The starting design is a 116-residue nanobody that sits against the strands and an adjoining loop of a DUF2835 domain-containing protein from Halomonas. No experimental data stand behind the structures or binding outcomes here; both are predictions.

Target: MHSIDVILHLSVTECLAYYEGRYDNVRARSVDGRWVVFPAHAVQRVVGHEGVHGVFRITFTDQGRFHHIVPLNRY

Starting design: QVQLVESGGGLVQPGGRLRLSCAASGFTGIILAMQWYRQSPGTERELVAAIVSNGGYTDYGDSVKGRFTISRDNAKTTVYLEMNSLKPEDTATYYCSAFDDDRDYWGRGTQVTVSS

Here is the predicted structure of the unmutated complex.
């Protein structure tokens, strides 16, 4: 298992687009500036009243599959 | 035009201190984070520290944790790197960097040399 910390800025409208299945994946920047792609359904686990805004830790299996997402710092 | 201008580098003895500054200007969109990288000859560029623009979340390279501190000036869009307990292996060119959701921006770099 390995983790990467990503910055997410998604409005409620953007979250709804993912929820409706318009896109399978989210592309976001890590805190260290890398591009990270993970399944859009992960957003559902961290969505708040005003969308998703903050820094989140994503854990991947050694095979590169999404495992878990947790908030580190919401704003 | 986007500009990142580093300052504060120099020659210092082991165990010494330096403070690097990075002045940012020309940004019209949302900058997600600002960072310090370093590179020595014959090595790959490595992340030293990062600060996320909103909320102030910080992260550090393992080799500098506990010795270096990244911070921001709220009024001037300036990012700092306080470097304490400097070691010869900290000798490098230090680069300020920023990114948005599209591209990366880089400064010219400032030299830090730690030598007895």
């Amino acid at each position: 298992m390995h983790s990467i910390d990503v910055i997410l800025h998604l409005s409620v409208t953007e979250c709804l687009a993912y929820y409706e299945g318009r896109y399978d994946n989210v592309r976001a920047r890590s805190v260290d500036g890398r591009w990270v792609v993970f399944p859009a359904h992960a957003v559902q686990r961290v969505v708040g009243h005003e969308g998703v805004h903050g820094v989140f830790r994503i854990t991947f299996t050694d095979q590169g599959r999404f495992h878990h997402i947790v908030p580190l710092n919401r704003y | 035009q986007v500009q990142l201008v580093e300052s504060g580098g120099g020659l210092v003895q082991p165990g010494g201190r330096l403070r690097l500054s990075c002045a940012a200007s020309g940004f019209t969109g949302i900058i997600l984070a600002m960072q310090w990288y370093r590179q020595s000859p014959g090595t790959e560029r490595e992340l030293v520290a990062a600060i996320v623009s909103n909320g102030g979340y910080t992260d550090y390279g393992d080799s500098v944790k506990g010795r270096f501190t990244i911070s921001r000036d709220n009024a001037k869009t300036t990012v700092y790197l306080e470097m304490n307990s400097l070691k010869p292996e900290d000798t490098a060119t230090y680069y300020c960097s920023a990114f948005d959701d599209d591209r990366d921006y880089w400064g010219r770099g400032t030299q830090v040399t730690v030598s007895s």

Numbering runs sequentially along each chain, without an antibody scheme. The binder's Gln35 (CDR1) and Tyr37 (framework) hydrogen-bond to the backbone of the target's Val31–Asp32 loop. In CDR2, Val52 and Tyr57 cover a hydrophobic patch around target Val31 and Val55, while CDR3 gathers around target Arg29. Each candidate carries substitutions in the binder and is compared with the incumbent, the best design so far.

The first candidate is A50W/V52M. In CDR2, Ala50 grazes target Val31, and Val52 rests against target Ile7, Val31 and Val55. Under these substitutions, predicted affinity drops sharply. No reliable pose emerges, perhaps because the larger side chains crowd the patch.

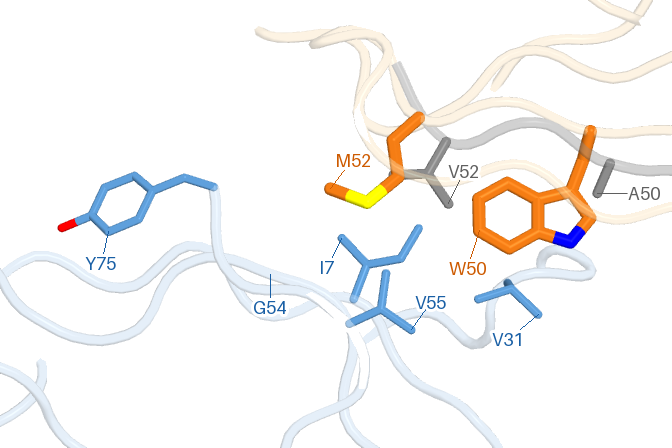
V52M and A50W near target Ile7, Val31 and Val55, with old side chains gray, new ones orange and target residues blue. Throughout, dashed lines are the polar contacts of just the one model drawn; only those that persist from model to model count as bonds in the text.

In A33S/N54R/F99V, Ala33 (CDR1) skims target Ile7 and Val31, Asn54 (CDR2) meets target Tyr75, and Phe99 (CDR3) covers target Ile7, Arg29, Val31 and Gly33. Per the model, the combination probably enhances recognition, and it becomes the incumbent. Ser33 hydrogen-bonds to the target's Val31 backbone, Arg54 stays on Tyr75, and Val99 keeps only Arg29 and Gly33. Binder Ala50 now packs against target Val31, while Gln35 loses its bond to the target's Asp32 backbone. A smaller residue at 99 may let the loop settle closer, but no substitution is isolated.

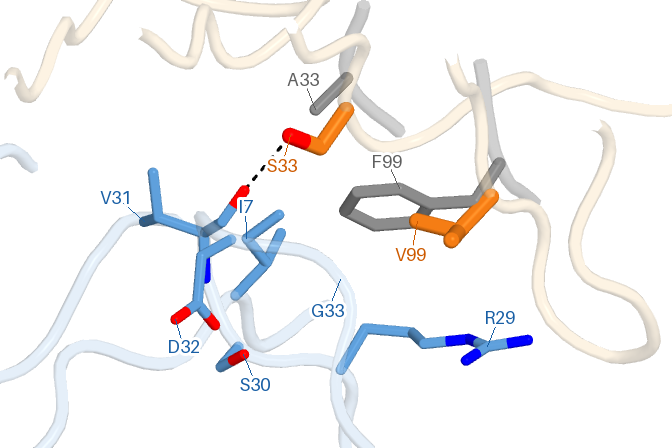
F99V and A33S beside target Ile7, Arg29, Val31 and Gly33.

G55D/D101T alters two peripheral residues: Gly55 (CDR2) brushes target Asn73 and Tyr75, and Asp101 (CDR3) brushes target Arg27 and Trp35. The computed annotation is strongly affinity-reducing. The pose is uncertain, and such light contacts do not explain the loss; CDR2 may need glycine's backbone freedom.

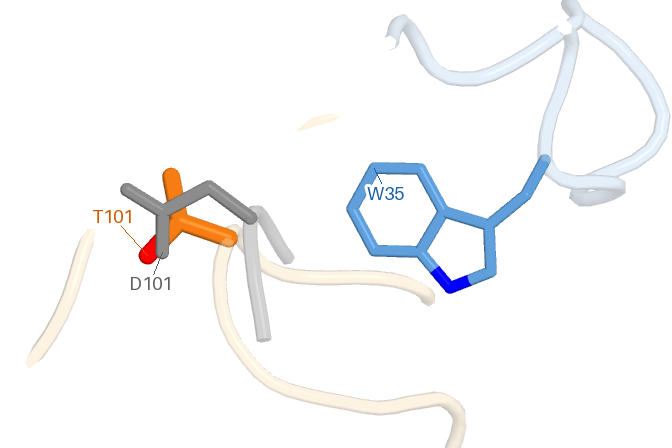
D101T near target Trp35, overlaid on the earlier pose.

Q35F/V52I/D104W replaces Gln35, bonded to the target's Val31 backbone, Val52 on the hydrophobic patch, and Asp104, salt-bridged to target Arg29. Modelled affinity falls steeply, with no dependable pose. Phenylalanine cannot supply the hydrogen bond, nor tryptophan the charge, so isoleucine need not be responsible.

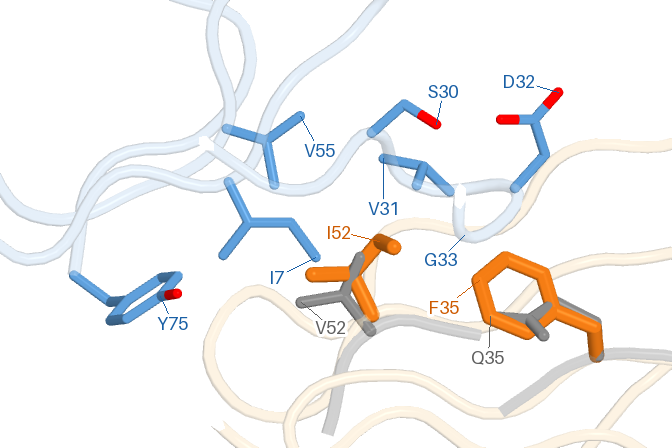
V52I and Q35F near target Ile7, Val31, Asp32 and Val55, overlaid on the earlier pose.

V52Y/D100L changes Val52, amid target Ile7, Val31 and Val55, and Asp100, whose backbone bonds to target Arg29. Per the model, recognition is probably badly impaired, and the binder cannot be placed reliably. Tyrosine may be too large for the valine's space, while leucine could disturb CDR3's shape.

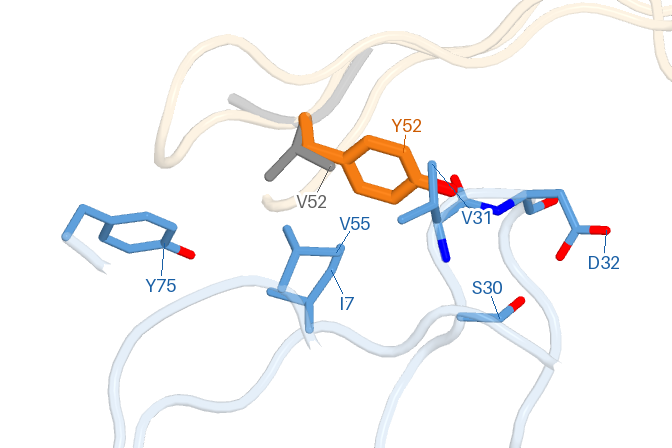
V52Y near target Ile7, Val31 and Val55, overlaid on the earlier pose.

In Q35N/Y57W/R103M, Gln35 holds the target's Val31 backbone and touches Asp32. Tyr57 hydrogen-bonds to target Asp5 and lies across Val31, Val55 and Leu72, and Arg103's backbone bonds to target Arg29. The predicted annotation is strongly affinity-reducing. Asn35 and Met103 retain those hydrogen bonds, but Trp57 merely packs against Asp5, despite also reaching target Asn73. Binder Asn35 and Leu47 no longer pack against target Asp32, nor Ala50 against Val31. The lost Asp5 bond and looser seating probably both contribute.

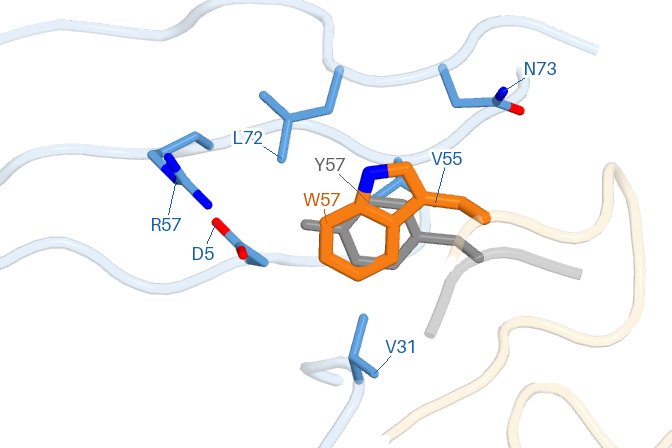
Y57W among target Asp5, Val31, Val55, Leu72 and Asn73.

A50V/D104E enlarges Ala50, which sits against target Val31, and Asp104, the partner of target Arg29. Under this pair, expected affinity goes far down, and no trustworthy pose remains. The charge is preserved, which suggests that space at 50 or reach at 104 is tightly constrained.

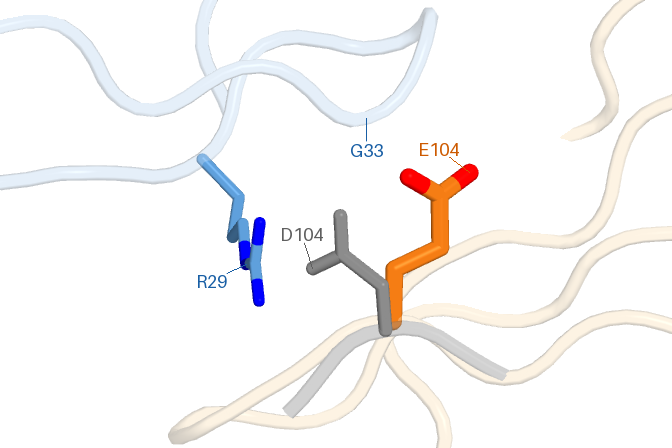
D104E near target Arg29 and Gly33, overlaid on the earlier pose.

Q35L/D59W replaces Gln35, bonded to the target's Val31 backbone, and Asp59 (CDR2), which lies near the like-charged target Asp5. The model suggests greatly impaired recognition. Leu35 still touches target Asp32 but cannot make the hydrogen bond, and Trp59 only grazes Val31. Any relief from repulsion seems outweighed by the lost bond or added bulk.

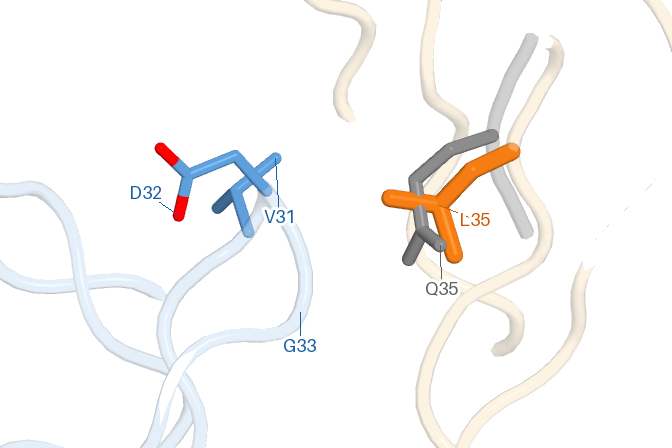
Q35L beside target Val31, Asp32 and Gly33.

V52E/R54Y changes Val52 on the hydrophobic patch and Arg54 against target Tyr75. The computed annotation is heavily affinity-reducing, with the pose unresolved. The likelier cause is the cost of burying a carboxylate among target Ile7, Val31 and Val55.

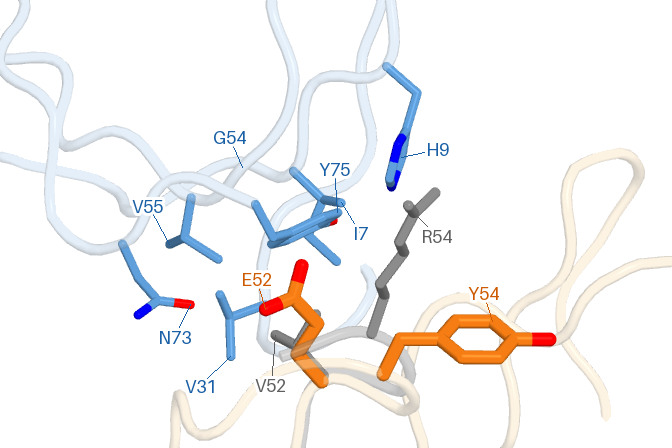
V52E and R54Y near target Ile7, Val31, Val55 and Tyr75, overlaid on the earlier pose.

Y57F/V99Y alters Tyr57, bonded to target Asp5, and Val99, against target Arg29 and Gly33. Under these substitutions, predicted affinity plunges, and no pose is convincing. Phenylalanine lacks the hydroxyl that bonds to Asp5, and Tyr99 restores bulk while adding a polar group; either could matter.

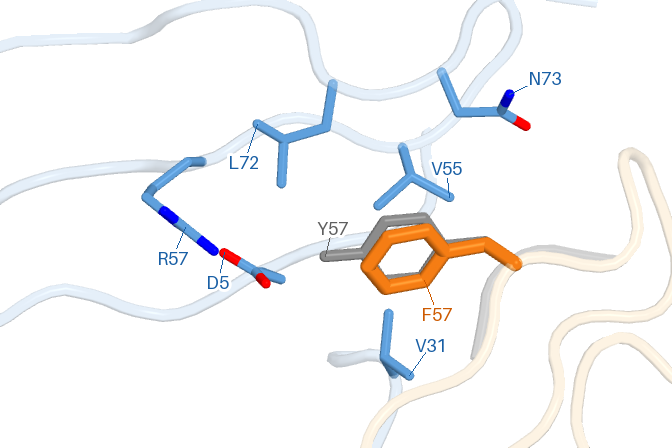
Y57F near target Asp5, Val31, Val55 and Leu72, overlaid on the earlier pose.

In L32Q/Y57L/R103K, Leu32 (CDR1) leans on target Arg29, Arg103 bonds to it through the backbone, and Tyr57 spans target Asp5, Val31, Val55 and Leu72. Per the model, recognition probably suffers severely. Gln32 and Lys103 preserve their contacts, whereas Leu57 reaches only Val31 and Val55. That points to the loss of the tyrosine's ring and hydroxyl.

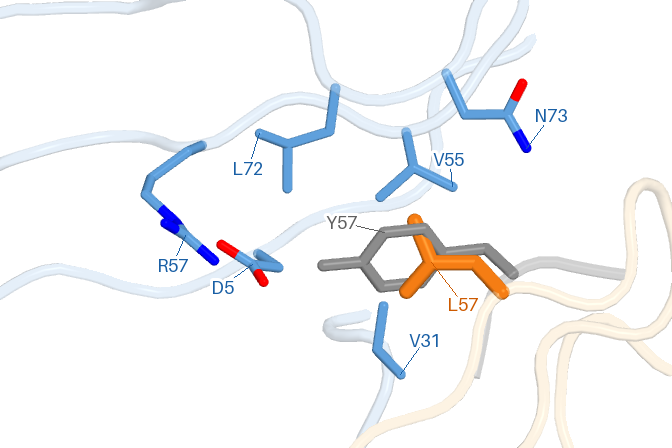
Y57L among target Asp5, Val31, Val55 and Leu72.

S33A/R103D changes Ser33 and Arg103, which hydrogen-bond to the target's Val31 backbone and Arg29, respectively. The predicted annotation is affinity-enhancing, and this candidate becomes the incumbent. Ala33 only skims target Ile7 and Val31, so the serine's bond appears dispensable. Asp103 keeps the backbone bond, while binder Leu32 gains packing and Asp101 a hydrogen bond with target His9. Reversing a positive charge near Arg29 plausibly helps, though it is not tested alone.

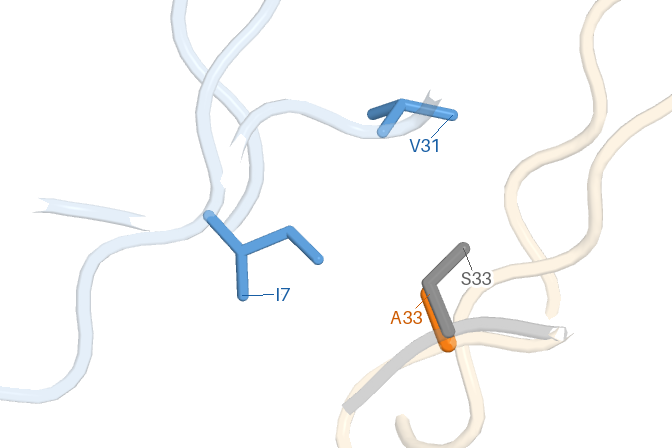
S33A beside target Ile7 and Val31.

V99I/D102R/D103N lies wholly in CDR3. Val99 contacts target Arg29 and Gly33, Asp102 brushes target Arg29 and Trp35, and Asp103's backbone bonds to Arg29. Modelled affinity holds about steady, and the incumbent stays. All three replacements keep their contacts, although binder Leu32 and Asp101 lose theirs with target His9. These positions seem to tolerate some variation, even in charge.

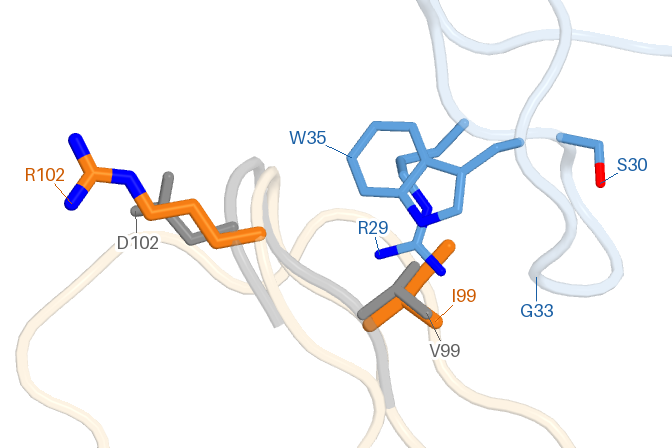
V99I and D102R near target Arg29, Gly33 and Trp35.

L32Q/D102G/D104S replaces Leu32, against target His9 and Arg29, the lightly engaged Asp102, and Asp104, salt-bridged to target Arg29. Per the model, recognition is probably much weaker, with no settled pose. Losing the salt bridge is a plausible cause, possibly compounded by poorer packing at 32 and a floppier CDR3.

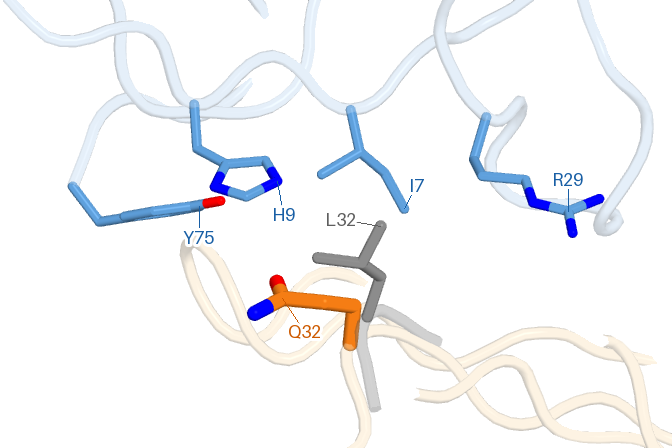
L32Q near target Ile7, His9 and Arg29, overlaid on the earlier pose.

In G55L/Y57S/D103N, Gly55 skims target Asn73 and Tyr75, Tyr57 bonds to target Asp5 and covers Val31, Val55, Leu72 and Asn73, and Asp103's backbone holds target Arg29. The computed annotation is strongly affinity-reducing, and placement is uncertain. Asn103 is tolerated in an earlier candidate, so suspicion falls on CDR2, where serine is too short to replace tyrosine.

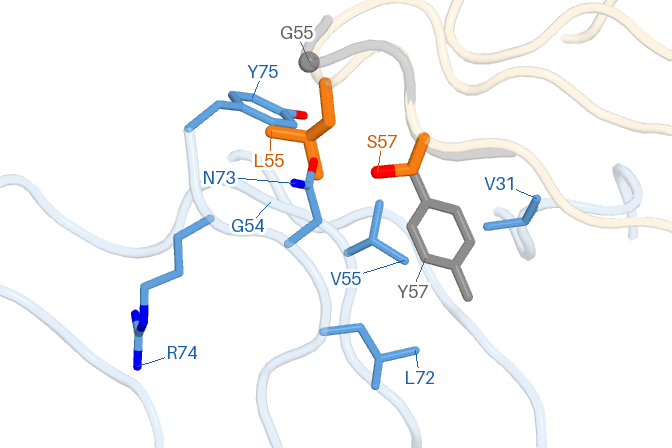
Y57S and G55L near target Val31, Val55, Leu72, Asn73 and Tyr75, overlaid on the earlier pose.

Y57D/V99L/D102F changes Tyr57, bonded to target Asp5, Val99, against target Arg29 and Gly33, and Asp102, at the edge of target Trp35. Under this set, expected affinity drops steeply, without a credible pose. Asp57 would give up the ring's packing and bring negative charge toward Asp5, which may suffice to explain it.

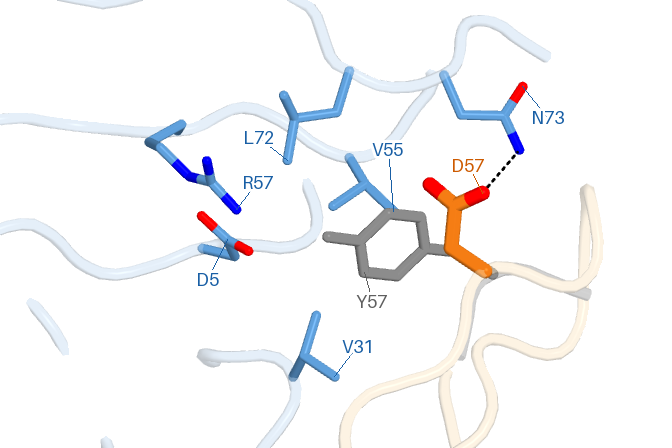
Y57D near target Asp5, Val31, Val55 and Leu72.

In G29R/R54F/D102R, the binder's Gly29 (CDR1) has no lasting target contact, Arg54 rests on target Tyr75, and Asp102 brushes target Arg29 and Trp35. Per the model, recognition probably improves, making this the incumbent. Phe54 packs against both His9 and Tyr75 of the target, while the new arginines contact little or nothing. Binder Leu32 gains target Ile7, and Asp101 loses its bond to His9. Wider aromatic packing is the likeliest reason, though not isolated.

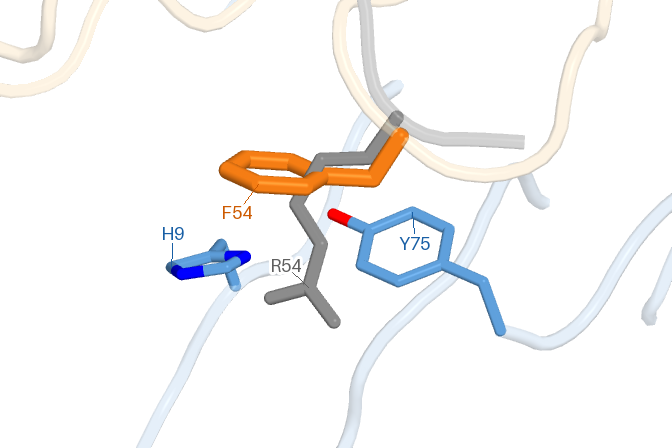
R54F beside target His9 and Tyr75.

L32P/G55Y/D100R replaces Leu32, against target Ile7, His9 and Arg29, Gly55, near target Asn73 and Tyr75, and Asp100, backbone-bonded to target Arg29. The predicted annotation is strongly affinity-reducing, and no stable placement emerges. Proline may distort CDR1, tyrosine may strain CDR2, and Arg100 could repel the target's arginine.

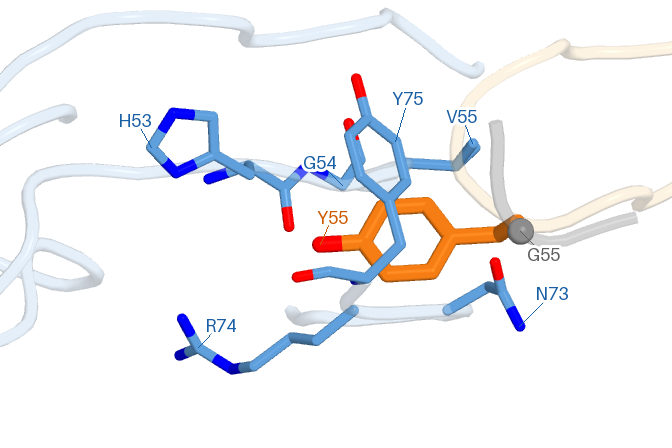
G55Y near target Asn73, Arg74 and Tyr75, overlaid on the earlier pose.

The best design overall carries G29R/N54F/F99V/D102R/R103D relative to the start, with Ala33 restored. It is predicted to bind far better than the starting design, through a confidently modelled interface.

Final design: QVQLVESGGGLVQPGGRLRLSCAASGFTRIILAMQWYRQSPGTERELVAAIVSFGGYTDYGDSVKGRFTISRDNAKTTVYLEMNSLKPEDTATYYCSAVDDRDDYWGRGTQVTVSS

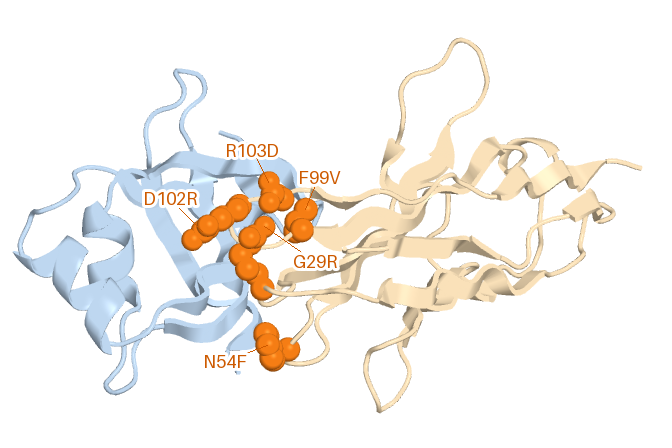
The final complex, with the target pale blue, the binder pale orange and side chains that differ from the start as orange spheres.

The predictions favor close-fitting cover for the target's Ile7, Val31 and Val55 patch: small residues at binder positions 50 and 52 (alanine and valine), and Tyr57, whose ring packs while its hydroxyl bonds to target Asp5. The target's Val31–Asp32 loop suits backbone hydrogen bonds from binder Gln35 and Tyr37, with Leu47 alongside. Target Arg29 suits a salt bridge from binder Asp104, backbone bonds from positions 100 and 103, and a compact branched residue at 99. Binder Leu32 and Phe54 extend the packing toward target His9 and Tyr75.

Binder positions 54, 102 and 103 appear to offer the most freedom. The predictions argue against bulk at 50, bulk or charge at 52, and replacing Leu32, Gln35, Gly55, Tyr57, Asp100 or Asp104. Because every candidate combines substitutions, these preferences are inferences, firmest for Val52 and Tyr57, where chemically varied replacements all accompany large predicted losses.